Q: A phenylalanine sits on a helix of the target, with a run of acidic residues on a neighbouring helix. The target is a dehydrogenase from Spongiibacteraceae, or possibly one domain of it, and the binder is a 115-residue nanobody, numbered sequentially along its chain.

Target: MKPATPLTYFQHHKALLLDLFHHCQMQFPFADDRASDIDIEFIDRLQMLAAAETANDDFQQQGQYLLTQVVTHYPHITPRVNRDLFWFFGGECLHYMGDDELALYQQLDEMLSDDAKLDYQKAKSRVFKLH

Starting nanobody: QVQLVESGGGLVQAGGSLRLSCAASGFTVSRLVNYWYRQAPGKEREWVAAIRRSGGKTEYADSVKGRFTISRDNAKNTVYLQMNSLKPEDTAVYYCYVIYDAEYWGQGTQVTVSA

The predicted pose of the binder on its target:
């Protein structure tokens, strides 16, 4: 259910994964009865990633892999991937981000590291100069 | 609307067996990964088992491997947890869990294993 307080850094990104998973379920090929075994394995792993309780090394590696698969094999879904997720998982995902965007996320990371109590959405709004 | 309703819990002697059911509505169990979790008094909720959409592949926590079996009946839209060789340490409230458009938990069913 929706929390009464601001989401933690991990909870924020987990919510983004849930949104992506739900979107994928309504899209070709995942909504189609003729989805391949490979497509079904992808959507299973995405659901499991969205259900993860902690961000361990396996979680990070699976996220990098799955987001890369969206970009390379499901380009019609790629615009729905929140940019926060590419930065969050890092690794090969950073190849899909431009230099200016990377600089903003780096600045965001530094701000959050300096103040562990800072709300993610407030920090992002300040760095990205959003109203 | 998504609902998960657990049943089948109860009091059982150590070494005994129970079969839990999770009747689902609002989604098709065979199209999602379905989970069982449990929560013992004073402890954090822990994962127990999962059954995947892909080929019905199953996974288990180390503490229950070889004793518990997760399964599903697609016609009844129901997920099961067969629990054998029960131990007092298995005493907990058992929950079924799914992610669909949000996280959904059942109300839970109490399992009590006496020595």
């Amino acid at each position: 259910m929706k929390p009464a307080t601001p989401l933690t850094y991990f909870q924020h990104h987990k919510a983004l994964l849930l949104d992506l998973f739900h979107h994928c379920q309504m899209q070709f090929p995942f909504a189609d009865d003729r989805a391949s075994d490979i497509d079904i394995e992808f959507i299973d792993r995405l659901q499991m990633l969205a259900a993860a309780e902690t961000a361990n090394d396996d979680f990070q590696q699976q996220g990098q892999y799955l987001l890369t698969q969206v970009v390379t094999h499901y380009p019609h879904i790629t615009p729905r991937v929140n940019r926060d997720l590419f930065w969050f998982f890092g690794g090969e995902c950073l190849h899909y981000m431009g230099d200016d965007e990377l600089a903003l996320y780096q600045q965001l990371d530094e701000m959050l590291s300096d103040d562990a109590k800072l709300d993610y959405q407030k920090a992002k709004s300040r760095v990205f100069k959003l109203h | 609307q998504v609902q998960l309703v657990e049943s089948g819990g109860g009091l059982v002697q150590a070494g005994g067996s129970l079969r839990l059911s999770c009747a689902a509505s609002g989604f098709t169990v065979s199209r999602l990964v379905n989970y069982w979790y449990r929560q013992a008094p004073g402890k954090e909720r822990e994962w127990v088992a999962a059954i995947r959409r892909s080929g019905g592949k199953t996974e288990y926590a180390d503490s229950v491997k070889g004793r518990f079996t997760i399964s599903r009946d697609n016609a009844k839209n129901t997920v099961y947890l067969q629990m054998n060789s029960l131990k007092p340490e298995d005493t907990a409230v058992y929950y079924c869990y799914v992610i669909y458009d949000a996280e959904y938990w059942g109300q839970g069913t109490q399992v009590t294993v006496s020595a």

How do the two meet?

A: All structures and binding changes here are computed, with none measured in the lab. The nanobody's CDR1 lies against the target's Phe21, Gln47 and Met48, and reaches Asp33. CDR2 faces the target's Ile40, Glu41 and Asp44, while CDR3 covers Lys14, Leu18, His22 and Ala51. Each step is compared with the working design, meaning the best one so far.

Q: Does the L32P+Y97S variant lose predicted affinity for the target?

A: Yes, a great deal. The binder's Leu32, in CDR1, rests against the target's Phe21 and Gln47, and Tyr97 in CDR3 grazes Ala51. With both replaced, the model cannot place the nanobody reliably. Proline may distort the loop and serine removes an aromatic ring, but their effects cannot be separated.

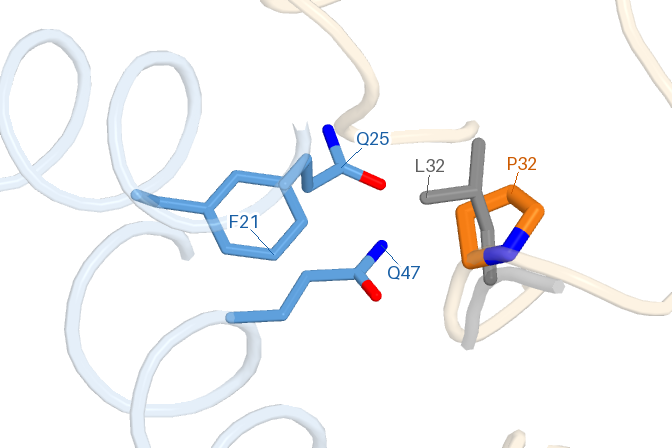
L32P is shown near the target's Phe21, Gln25 and Gln47, with the variant laid onto the earlier design's pose, the old side chain gray, the new one orange and target residues blue. Dashes in these pictures mark polar contacts in a single prediction; only those that persist from model to model count as bonds in the text.

Q: Where does the D101S variant land relative to the working design?

A: Below it in the prediction. Serine at this CDR3 position still meets the target's His22, as aspartate does. Elsewhere the binder gains hydrogen bonds to Gln25 but loses contacts with Phe21, Met48 and Ala51. The carboxylate may suit the histidine better, or the cost may come from that wider shift. Asp101 stays.

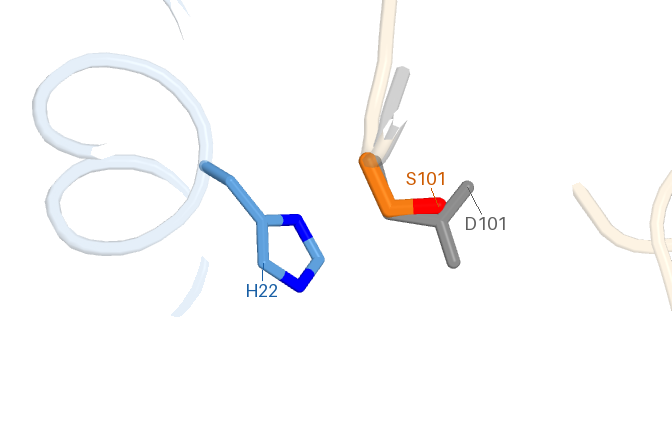
D101S is shown beside the target's His22.

Q: Is predicted binding to the target diminished in the Y35L variant?

A: Yes, diminished. The binder's Tyr35, at the end of CDR1, lies against the target's Ala51, whereas leucine finds no lasting contact. The binder's Tyr37 picks up Glu53 and the backbone of Ala51, without making up the loss. An alanine offers only a methyl group, and reaching it probably takes the longer aromatic side chain.

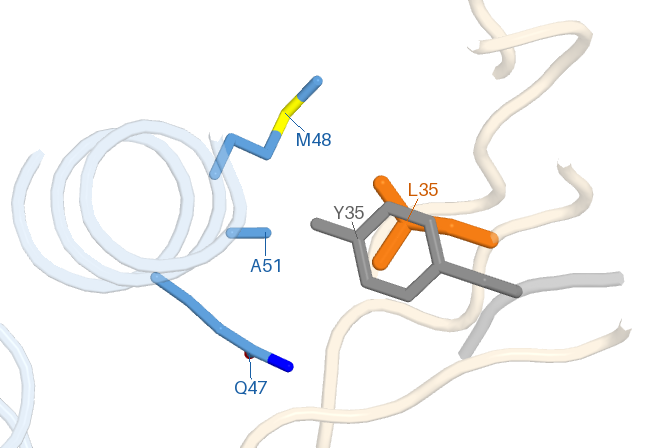
Y35L is shown with the target's Gln47, Met48 and Ala51.

Q: Does S54T+Y97W sacrifice binding strength?

A: Yes, the predicted loss is large. In CDR2, Thr54 keeps serine's backbone hydrogen bond with the target's Asp44, adds another hydrogen bond to it and touches Ile40. Trp97 sits more firmly on Ala51 than tyrosine does. However, the binder's Ile99 leaves Phe21, and its Glu103 loses a salt bridge to the target's Lys14. The local gains may come at the expense of how CDR3 sits, though this step cannot show which mutation is responsible.

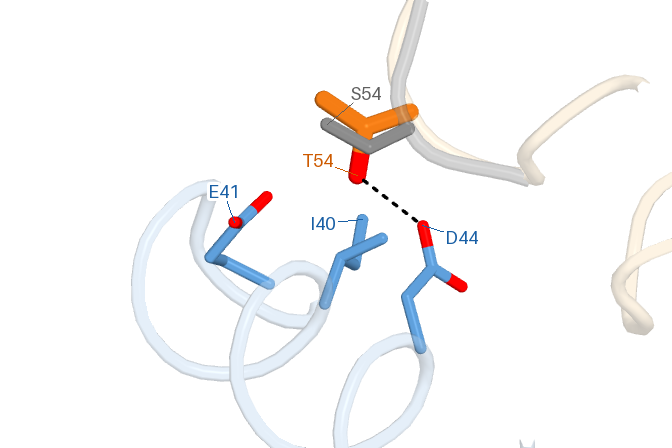
S54T is shown with the target's Ile40, Glu41 and Asp44.

Q: I'd welcome your opinion on whether R31Y pushes the affinity of the binder up or down.

A: Down, and steeply, according to the model. The binder's Arg31 reaches from CDR1 to form a salt bridge with Asp33, in a loop of the target. With tyrosine there, no dependable binding arrangement emerges. That loop also carries the target's Asp32, so a long, flexible, positive side chain likely suits it far better than a neutral ring.

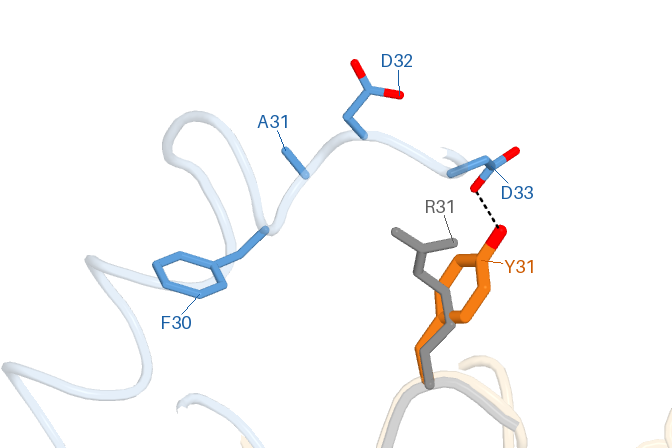
R31Y is shown with the target's Phe30, Ala31, Asp32 and Asp33.

Q: Evaluate V33L+A102Y: better binder, worse binder, or equivalent?

A: A much worse binder, as predicted. The binder's Val33 in CDR1 nestles among the target's Asp44, Gln47 and Met48, with a backbone hydrogen bond to Gln47. Ala102 in CDR3 just brushes Leu18. Enlarging both leaves the model unsure where the nanobody sits. Crowding is plausible at either position, and neither mutation is kept.

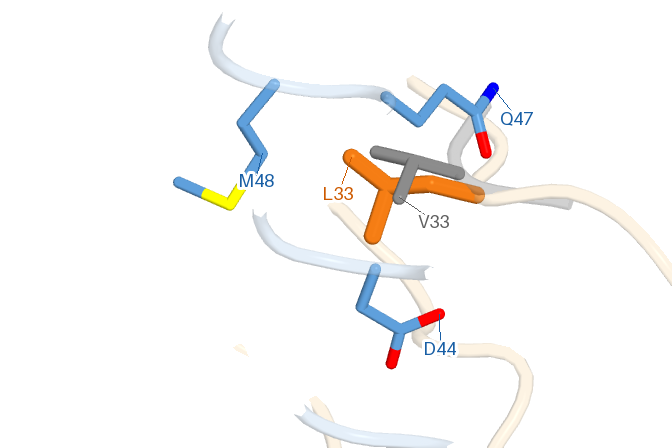
V33L is shown with the target's Asp44, Gln47 and Met48.

Q: Does the variant with S54T alone lose affinity for the target?

A: Yes, it is predicted to lose heavily, so threonine is harmful even without Trp97. It touches the target's Ile40, but this time the backbone hydrogen bond with Asp44 disappears. The binder's Arg52 also leaves Met48, and Ile99 trades Phe21 for Gln47. Threonine branches right beside the backbone, which may sit awkwardly in this turn of CDR2.

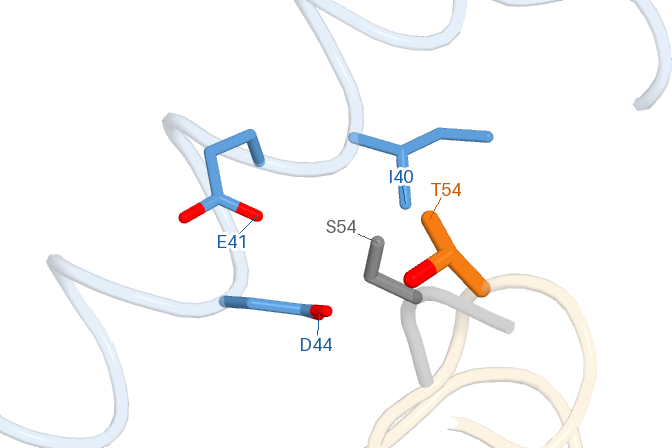
S54T is shown on its own, near the target's Ile40, Glu41 and Asp44.

Q: Where does the I99V+Y100I variant land relative to the working design?

A: Above it in the prediction, and it becomes the working design. In CDR3, Val99 retains isoleucine's contacts with the target's Leu18 and Ala51 and its backbone hydrogen bond to Gln47, while giving up Phe21 and Ala50. Ile100, like the tyrosine it replaces, only skims Leu18, Phe21, His22 and Gln25. These contacts do not explain the gain. Smaller side chains may let the loop settle more comfortably, but the credit belongs to the pair.

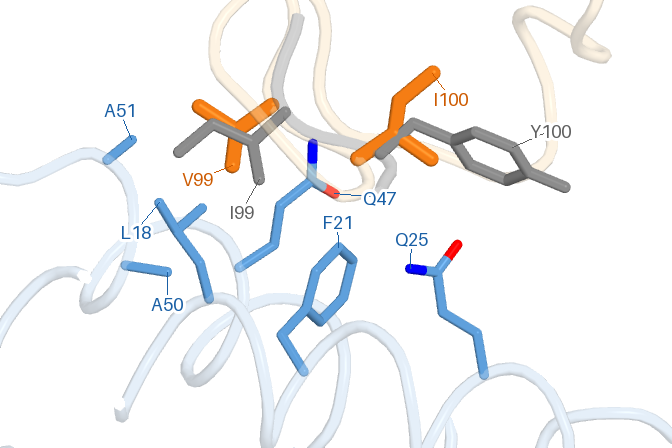
I99V and Y100I are shown with the target's Leu18, Phe21, Gln25, Gln47, Ala50 and Ala51.

Q: Is predicted binding diminished in the L32Y variant?

A: No, it is enhanced, and Tyr32 joins the working design. Tyrosine keeps leucine's contacts with the target's Phe21 and Gln47 and extends to Gln25. The binder's Arg31 and Arg53 gain hydrogen bonds to Gln25, and Arg52 settles against Asp44, although the salt bridge from Arg31 to the target's Asp33 is lost. A broad ring with a polar tip seems well matched to a phenylalanine flanked by glutamines.

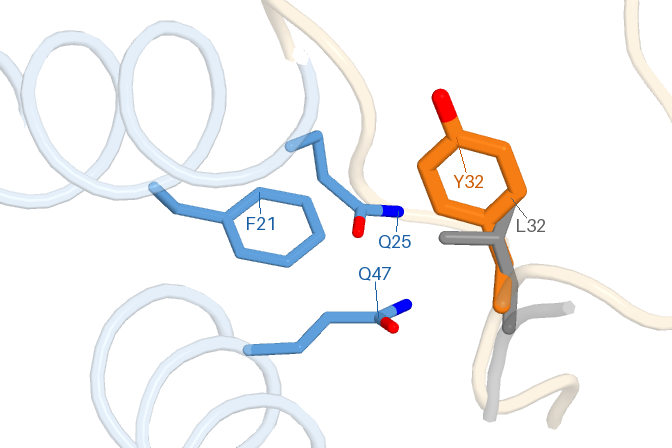
L32Y is shown with the target's Phe21, Gln25 and Gln47.

Q: Does R52L sacrifice binding strength?

A: No, predicted strength is about the same. The binder's Arg52 in CDR2 forms salt bridges with the target's Glu41 and Asp44, but also lies near the like-charged Arg45. Leucine gives up both the attraction and the repulsion, and rests against Asp44 and Met48. Meanwhile Arg31 regains its salt bridge, and Arg53 loses a hydrogen bond to the backbone of the target's Phe30. The exchanges appear to balance, and the working design keeps arginine.

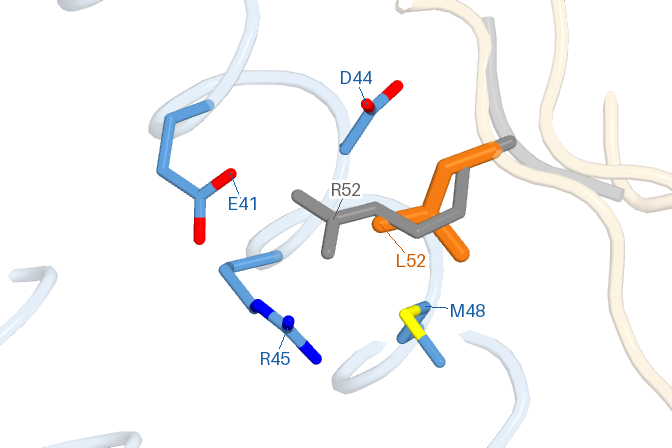
R52L is shown with the target's Glu41, Asp44, Arg45 and Met48.

Q: Would you say R52N+R53Q pushes affinity up or down?

A: The prediction is sharply down. Beside Arg52 in CDR2, the binder's Arg53 hydrogen-bonds to the target's Gln25 and the backbone of Phe30, leans on Ile40, and bonds through its own backbone to Asp44. With two shorter, neutral amides, the model finds no convincing placement. Since leucine is tolerated at 52, the charge there is unlikely to be the whole story. Lost reach and nonpolar surface at either position, or the charge at 53, could matter.

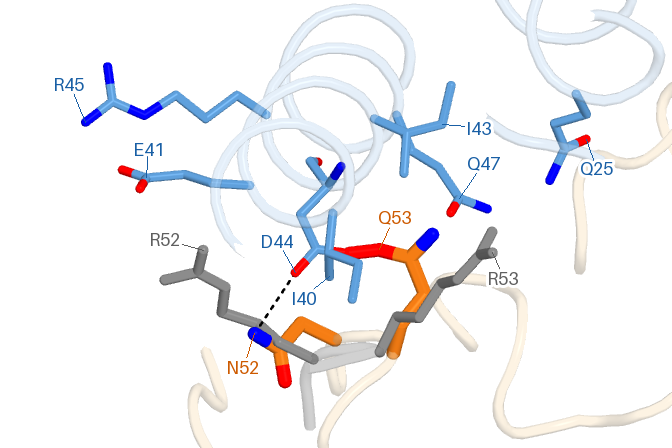
R52N and R53Q are shown with the target's Gln25, Ile40, Glu41, Ile43, Asp44, Arg45 and Gln47.

Q: Evaluate R52V: better binder, worse binder, or equivalent?

A: It is computed to be a far worse binder. Valine loses arginine's salt bridges and hardly reaches the target's Asp44 and Met48, while the neighbouring Arg53 loses its backbone hydrogen bond to Asp44. The comparison with leucine suggests that position 52 can do without charge, provided its side chain is long enough to lie against the helix.

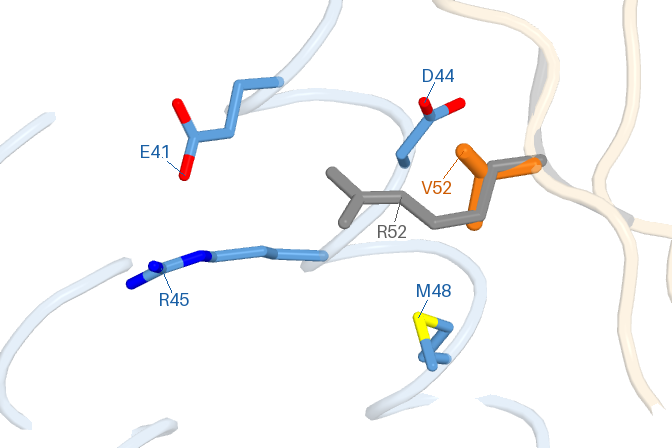
R52V is shown with the target's Glu41, Asp44, Arg45 and Met48.

Q: Does the Y32V+Y35V variant lose affinity for the target?

A: Yes, the expected loss is severe. The two CDR1 tyrosines cover the target's Phe21, Gln25 and Gln47 on one side and Ala51 on the other. With valines, the model no longer settles on a binding position. Both probably fall short of the surface, which agrees with the single mutations at these positions, though each one's share is unknown.

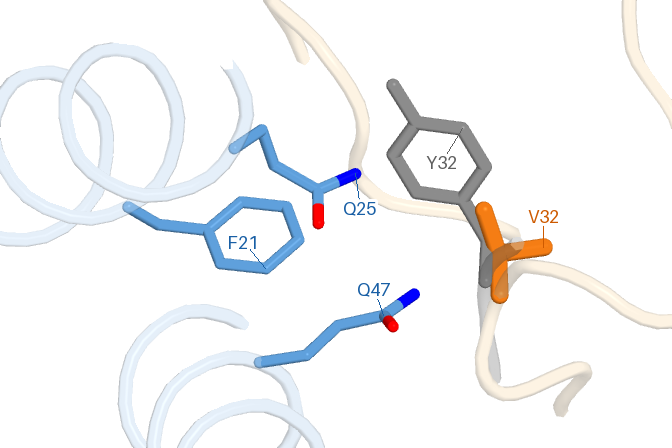
Y32V is shown with the target's Phe21, Gln25 and Gln47.

Q: Where does the S54L variant land relative to the working design?

A: Above it in predicted binding, so Leu54 is carried forward. In the design it replaces, Ser54 makes only glancing contact with the target's Ile40 and Asp44. Leucine spreads across Asp37, Ile40 and Glu41, with a backbone hydrogen bond to Asp44. It branches one carbon farther out than threonine, which may let it cover the isoleucine and the carbon stems of the acidic residues without straining CDR2.

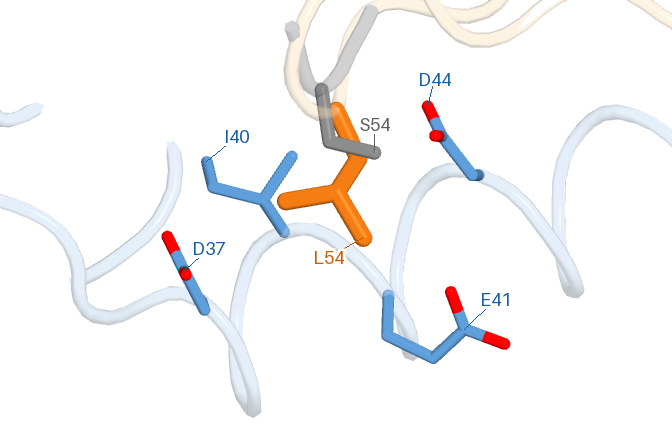
S54L is shown with the target's Asp37, Ile40, Glu41 and Asp44.

Q: Is predicted binding diminished in the E59V variant?

A: Yes, greatly. The binder's Glu59, at the far end of CDR2, only brushes the target's Met48, and valine makes no consistent contact. The binder's Glu103 also loses its close fit against Lys14. Such small changes do not account for so large a drop, and an indirect effect on the nanobody's shape or orientation is possible. Glu59 stays.

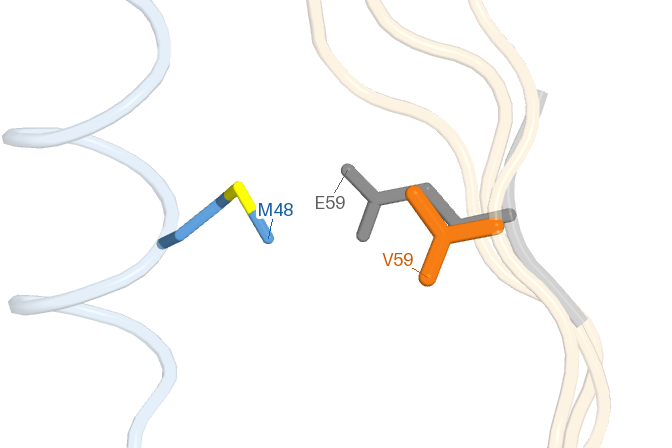
E59V is shown near the target's Met48.

Q: Which design comes out best overall?

A: The one carrying L32Y+S54L+I99V+Y100I. It is predicted to bind far better than the start, with a confidently modelled interface in which Arg31 again forms its salt bridge to the target's Asp33.

Final nanobody: QVQLVESGGGLVQAGGSLRLSCAASGFTVSRYVNYWYRQAPGKEREWVAAIRRLGGKTEYADSVKGRFTISRDNAKNTVYLQMNSLKPEDTAVYYCYVVIDAEYWGQGTQVTVSA

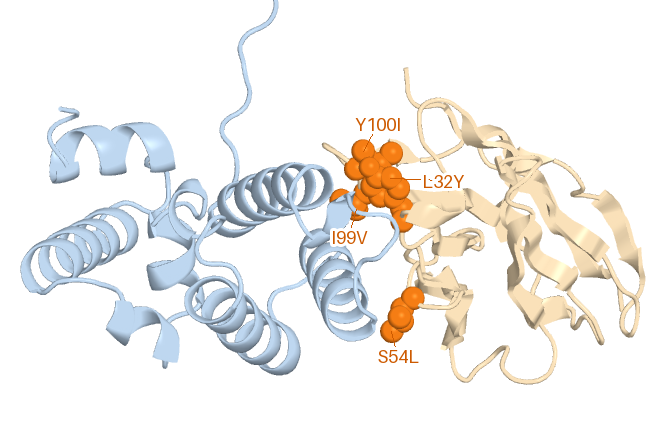
The final complex is shown with the target pale blue, the binder pale orange and the side chains that differ from the start as orange spheres.

Q: What does this target want from a binder?

A: The predictions favor aromatic cover from CDR1, with Tyr32 over the target's Phe21, Gln25 and Gln47, and Tyr35 reaching Ala51. The binder's Val33 and Val99 provide compact hydrophobic contacts and backbone hydrogen bonds to Gln47, with Val99 favored in company with Ile100.

Around that core, they favor Arg31 at the target's acidic loop, Asp101 by His22, and a design that retains Arg53 toward Gln25 and Glu103 toward Lys14. Along the acidic helix, reach appears to count: arginine or leucine at binder position 52, and leucine at 54.

They disfavor valine at 52 or 59, threonine at 54, tyrosine at 31, leucine at 35 and serine at 101. The paired changes also argue against shrinking both CDR1 tyrosines, replacing both CDR2 arginines with amides, enlarging 33 and 102 together, or combining proline at 32 with serine at 97.